Fitting a nanobody to the strands of a DUF3617 protein

A surface made of strands poses an awkward chemical problem. This site, on a DUF3617 family protein from Nocardioides immobilis, is rich in threonine and dotted with glutamate. A binder has to find greasy patches among small polar side chains while replacing the hydrogen bonds they make with water. The structures and binding changes here all come from computer predictions, and none is measured.

Target: MLLANATPASAVTLWTKGFRPTGDVDGAGQIVREGLLGVGCERGNRLTIELTLTQGDAVGSATREFQCDGEPRDAVMVIHATTGLFEEGRAQVEATATERDKDGNVIDTVHKTPTITLQD

Starting nanobody: QVQLVESGGGLVQAGGSLRLSCAVSGRTSNVRTVGWFRQAPGKEREFVAGIRLSSGFTYVADSAKGRFTISRDNAKNSVYLQMDSLKPEDTALYYCAASPLFLLLLGSRPSLWSYWGQGTQVTVSS

Structure prediction before any mutation:
Amino acid sequence: MLLANATPASAVTLWTKGFRPTGDVDGAGQIVREGLLGVGCERGNRLTIELTLTQGDAVGSATREFQCDGEPRDAVMVIHATTGLFEEGRAQVEATATERDKDGNVIDTVHKTPTITLQD
Amino acid sequence: QVQLVESGGGLVQAGGSLRLSCAVSGRTSNVRTVGWFRQAPGKEREFVAGIRLSSGFTYVADSAKGRFTISRDNAKNSVYLQMDSLKPEDTALYYCAASPLFLLLLGSRPSLWSYWGQGTQVTVSS
Repeated sequence: MLLANATPASAVTLWTKGFRPTGDVDGAGQIVREGLLGVGCERGNRLTIELTLTQGDAVGSATREFQCDGEPRDAVMVIHATTGLFEEGRAQVEATATERDKDGNVIDTVHKTPTITLQD
Repeated sequence: QVQLVESGGGLVQAGGSLRLSCAVSGRTSNVRTVGWFRQAPGKEREFVAGIRLSSGFTYVADSAKGRFTISRDNAKNSVYLQMDSLKPEDTALYYCAASPLFLLLLGSRPSLWSYWGQGTQVTVSS
């Protein structure tokens, strides 16, 4: 029997582990691949992740949707530069994960704003 | 290109309300965030509120929190700023702006907004 926190305020788990500390930038600086760790939500719900990556003048956005089955999973976000080019070094992430039930009602929203390191 | 046309500005007494509208047209398929900025005479342009068109998620600057509400009507390609409990300090030229990026906290940075309207004047008398 598990009694540590019988009814946590965020009983719906969207995203438990965050981001890989490093992301991969391509040689041209146009594409970044970044790992998301432990992404998931309740079975039957949908999860949408919206992300913007910035590094100086370089910026790009990406989105990804998941049909949840109750198990956290690792995933990859692929970000294309919209302005400028990415390079090795620190970059700033702003990400929003929104969980919705089968009727489209928002169940939970999580924001994460980590700094990651881009590597070639 | 994307065109933004604001309307709904005007003169109102303190404590009153106005609703601003922003009609978004042109190549709207890549517009992800729409927002409102304002600029009072002698001041820098200041972020007021933003909304992500696909999710409906919103963010309102601290100076307007509790008084201003941003909303959307995707069928009409329009975004609205409902301004309640207006104060003389809210007097400014209000701009609609749009971005291909998913903005929320970063929305305070004007350089991340690709398209701008001409602005609509809001004047709040005491």

Numbering runs sequentially along each chain, without an antibody scheme. The nanobody reaches the target through its CDR2 and CDR3 loops, and each design is compared with the best so far, the incumbent.

Does L101W cost us anything in binding? Prediction: yes, a great deal. Leu101 in CDR3 rests against the target's Val59 and Gly60. With tryptophan there is no reliable pose, perhaps because its double ring is too bulky for that spot.

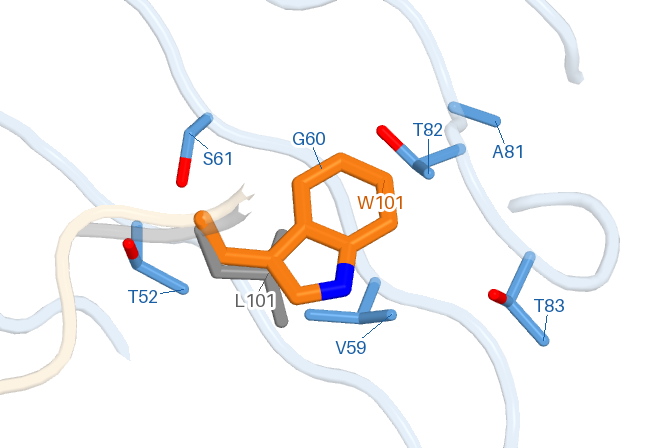
L101W overlaid on the earlier pose near target Val59 and Gly60, with the old side chain gray, the new one orange and target residues blue. In every panel, a dashed line is a polar contact in that particular model; only those that persist from model to model count as bonds in the text.

Good or bad for binding: S54R/F102Y/L104T/R109F? Prediction: very bad. Ser54 in CDR2 hydrogen-bonds to the target's Glu50, while in CDR3 Phe102 covers the target's Glu50 and Ser61 through Thr63, and Leu104 touches its His111. The variant has no convincing placement, and no single mutation can be blamed.

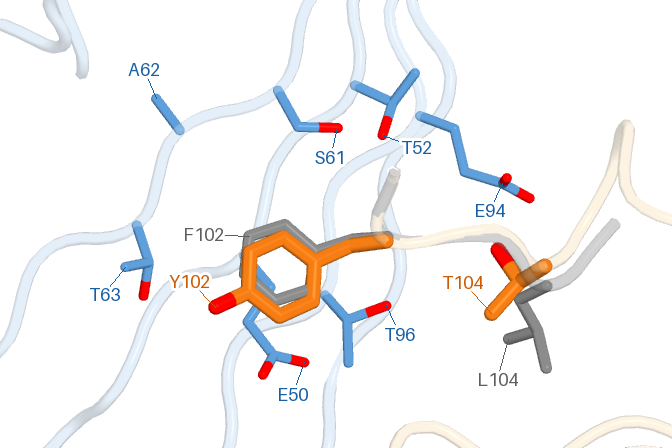
F102Y and L104T overlaid on the earlier pose, near target Glu50, Ser61 and Glu94.

Does the S55T/F57L/L104F/L105P variant hold on as well as the incumbent? Prediction: no, far less well, with no dependable pose. The backbone of the binder's Leu105 hydrogen-bonds to the target's Glu94. Proline lacks an amide hydrogen and restricts the loop, making it a plausible culprit, though the other mutations may contribute.

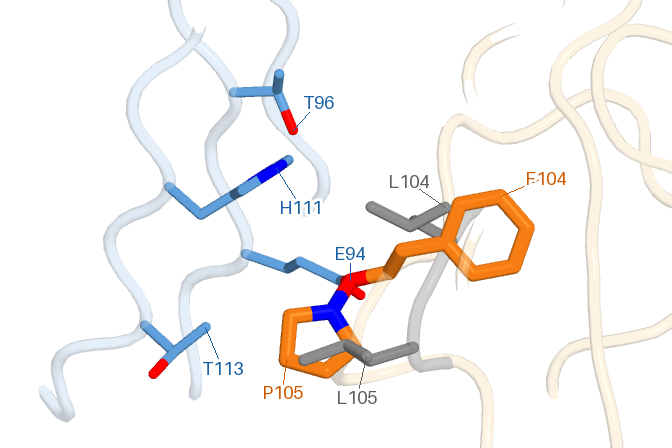
L105P and L104F beside target Glu94, His111 and Thr113.

Is L106F bad news for binding? Prediction: yes, very bad news. Leu106 in CDR3 lies against the target's Thr52 and Glu94 and bonds to the latter through its backbone. The variant's position is uncertain, suggesting that a rigid ring fits poorly where branched leucine sits.

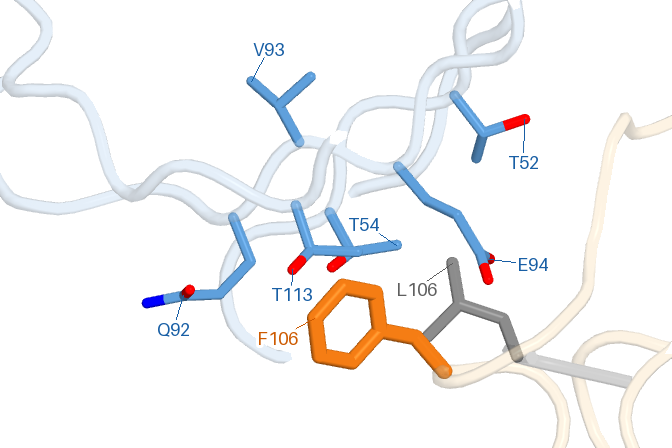
L106F near target Thr52, Gln92 and Glu94.

How does L112I fare against the incumbent? Prediction: far worse, with no trustworthy pose. Leu112 in CDR3 only grazes the target's Val59, so the contacts do not explain such a loss from swapping isomers.

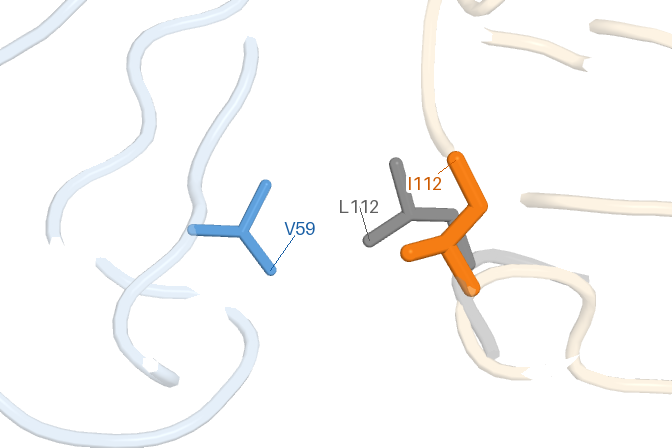
L112I overlaid on the earlier pose beside target Val59.

Is there a binding cost to R109T? Prediction: yes, a large one. The binder's Arg109 just brushes Gly56 in a target loop, yet threonine leaves the complex without a clear arrangement. Arginine's reach or charge may matter more than that faint contact suggests.

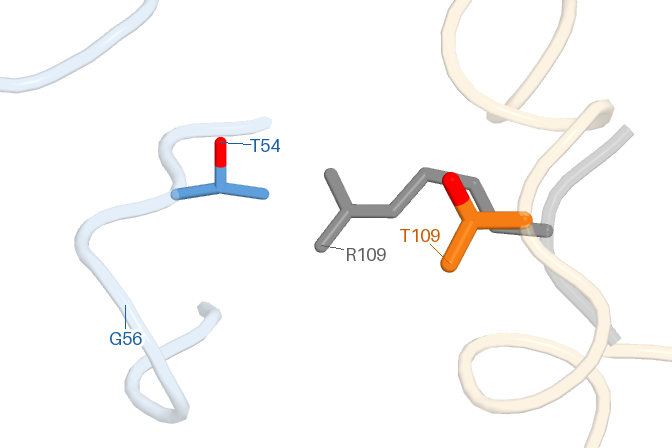
R109T near target Thr54 and Gly56.

Good or bad for binding: L101F/L104F? Prediction: good, and this becomes the incumbent. Phe101 keeps leucine's contacts with the target's Val59 and Gly60 and adds Thr82. Phe104 retains the backbone bond to the target's Glu94 and now packs against it as well as His111. Elsewhere, the binder's Arg32 meets target Ser61, and its Ser55 bonds to target Glu50. The flat rings probably cover more surface, but the credit is shared.

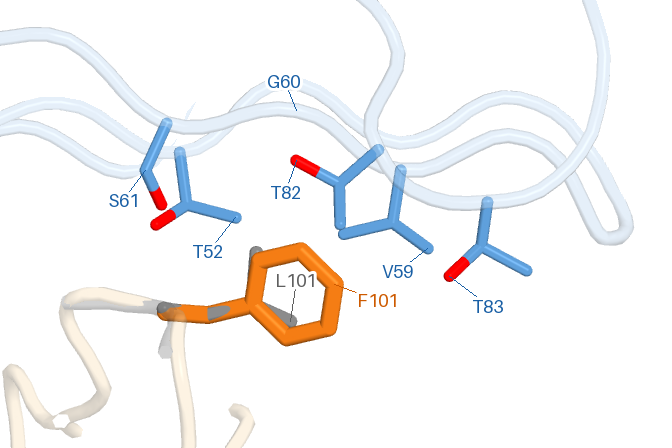
L101F beside target Val59, Gly60 and Thr82.

Does F104L/L105R keep as good a grip on the target? Prediction: no, a much weaker one. The mutations remove the ring lying on the target's Glu94 and His111 and put a charge in place of the leucine touching Glu94. No credible pose emerges to show which matters.

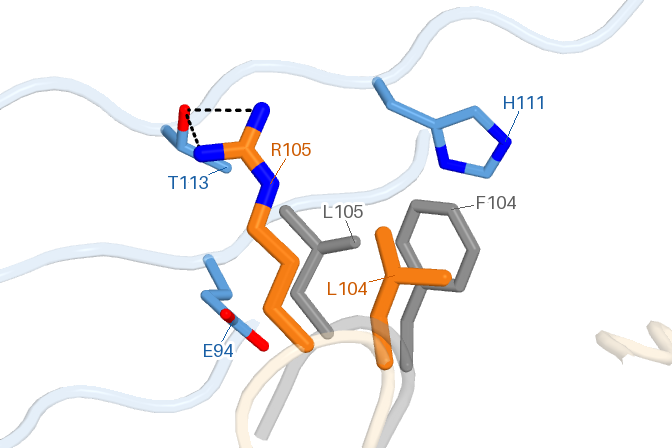
F104L and L105R near target Glu94, His111 and Thr113.

Is R52L/F57L/F104L/L105R bad news for the binder? Prediction: no, it is very good news, and we have a new incumbent. In CDR2, Leu52 gives up arginine's salt bridge to target Glu50 and hydrogen bond to Thr96. Leu57 keeps only target Thr96, where phenylalanine also touched Thr109 and His111. In CDR3, Leu104 stays on target His111, Arg105 reaches target Thr113, and both keep their backbone bonds to Glu94.

The binder's Ser54 takes over from Ser55 in bonding to target Arg100, and its Arg109 bonds to the backbone of target Gly56, while the recent Arg32 and Ser55 gains disappear. The same CDR3 pair fares badly alone, so the two CDR2 mutations together make the difference. Perhaps smaller side chains there let both loops settle.

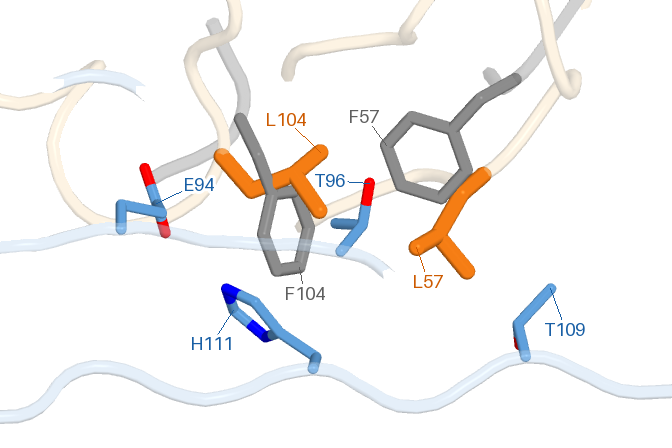
F104L and F57L near target Glu94, Thr96, Thr109 and His111.

How does L103Y/L104R compare with the incumbent? Prediction: it fares far worse and cannot be placed with confidence. In the binder, Leu103 hardly meets the target's Thr52 and Glu94, while Leu104 leans on its His111. A bulkier ring at the first position or a charge at the second could disturb this stretch of CDR3.

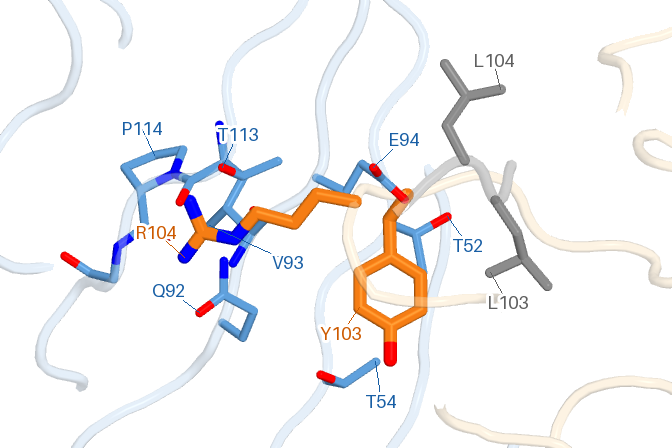
L103Y and L104R overlaid on the earlier pose near target Thr52, Glu94 and Thr113.

Does L57F/F101G/F102R/L112R cost us binding? Prediction: yes, heavily, and the pose becomes unreliable. Three hydrophobic CDR3 side chains go at once: Phe101 from the target's Val59 and Thr82, Phe102 from its Glu50, Leu51 and Ser61, and Leu112 from its Thr54 and Val59. Glycine and arginine are probably poor substitutes for that packing.

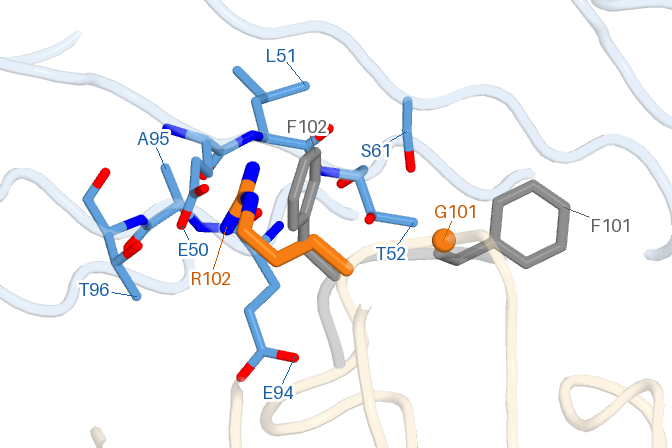
F102R and F101G overlaid on the earlier pose near target Glu50, Leu51 and Ser61.

Good or bad for binding: L52N/L104F/R105L/S108A? Prediction: very bad. The binder's Asn52 gains a hydrogen bond to target Glu50, and Phe104 adds packing on target Glu94. But Leu105 lacks arginine's contact with target Thr113, and CDR2 loses the Ser54 bond to target Arg100 and the Leu57 contact with target Thr96. Binder position 108 makes no lasting contact either way. The losses apparently outweigh the gains.

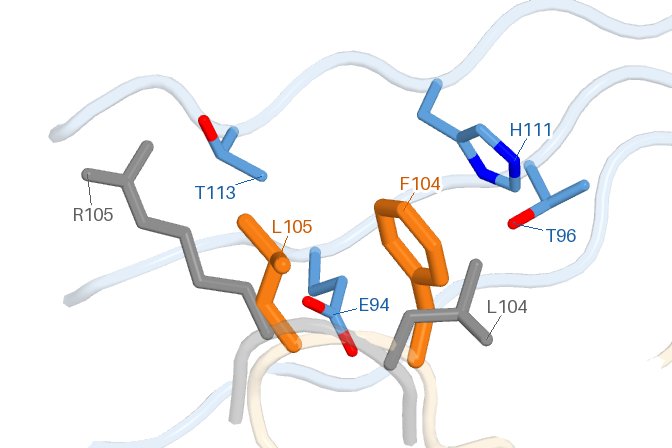
L104F and R105L beside target Glu94, His111 and Thr113.

Does Y59D/F101L/F102M/L106I hold on as well as before? Prediction: no, far less well, without a well-defined pose. The binder's Tyr59 has no steady contact to lose, but two CDR3 rings disappear, and isoleucine moves a branch next to the backbone that bonds to target Glu94. Any of these could contribute.

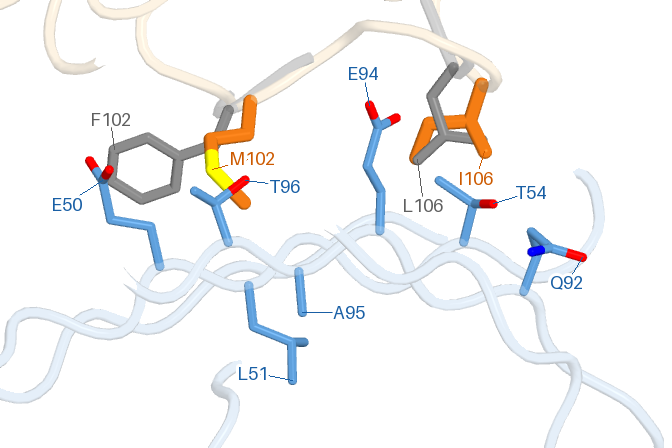
F102M and L106I near target Glu50, Leu51, Gln92 and Glu94.

Is F102H/L112S bad news for binding? Prediction: yes, very, and the placement is again doubtful. Both CDR3 positions become smaller and more polar, which likely weakens the packing of residue 102 on target Leu51 and of residue 112 on target Val59.

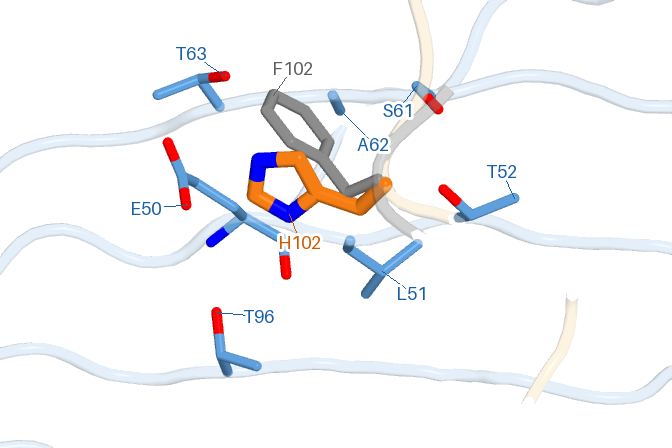
F102H overlaid on the earlier pose near target Glu50, Leu51 and Ser61.

How does L112Y fare against the incumbent? Prediction: better, and it is carried forward. Tyr112 keeps leucine's packing on the target's Thr54 and Val59 and adds a hydrogen bond to the Gly56 backbone. A ring tipped with a hydroxyl seems to suit this mixed patch. Nearby, the binder's Leu106 trades target Thr52 for Gln92, while Leu57 gains target His111 and Phe101 gains target Gly60.

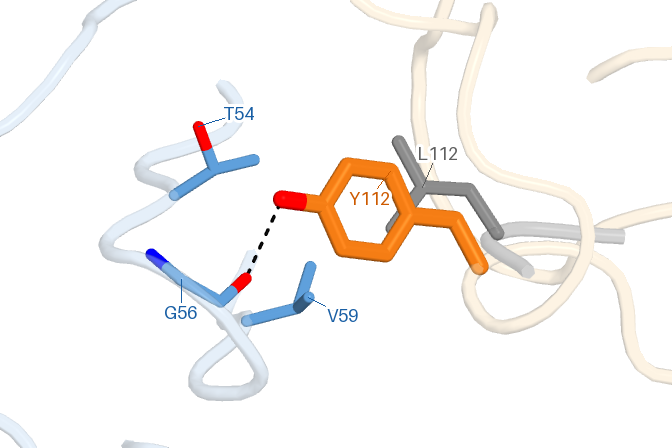
L112Y beside target Thr54, Gly56 and Val59.

The best design overall carries R52L/F57L/L101F/L105R/L112Y. It has a confidently modelled interface and is predicted to bind far better than the start.

Final nanobody: QVQLVESGGGLVQAGGSLRLSCAVSGRTSNVRTVGWFRQAPGKEREFVAGILLSSGLTYVADSAKGRFTISRDNAKNSVYLQMDSLKPEDTALYYCAASPFFLLRLGSRPSYWSYWGQGTQVTVSS

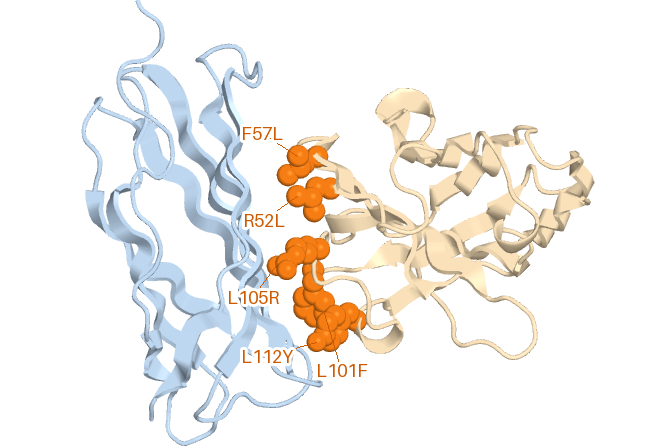
The final complex, with the target pale blue, the binder pale orange and side chains that differ from the start as orange spheres.

The predictions favor a CDR3 whose backbone at positions 104 to 106 bonds to the target's Glu94, with leucine at 104 and 106 and arginine at 105 reaching target Thr113. Beside it, they favor Phe101 over target Val59, Gly60 and Thr82, and Phe102 over target Glu50, Leu51 and Ser61. The binder's Tyr112 and Arg109 both bond to target Gly56, and Arg109 also forms a salt bridge with target Asp57. In CDR2, they favor leucines at 52 and 57, taken as a pair, with Ser54 bonding to target Glu50 and Arg100.

The single mutations they disfavor are tryptophan at 101, phenylalanine at 106, threonine at 109 and isoleucine at 112. Proline at 105 and replacements for Phe102 also look risky, though these appear only alongside other mutations. On this target the predictions reward well-fitted hydrophobic packing and backbone hydrogen bonds, and a change in one loop is best judged together with the other.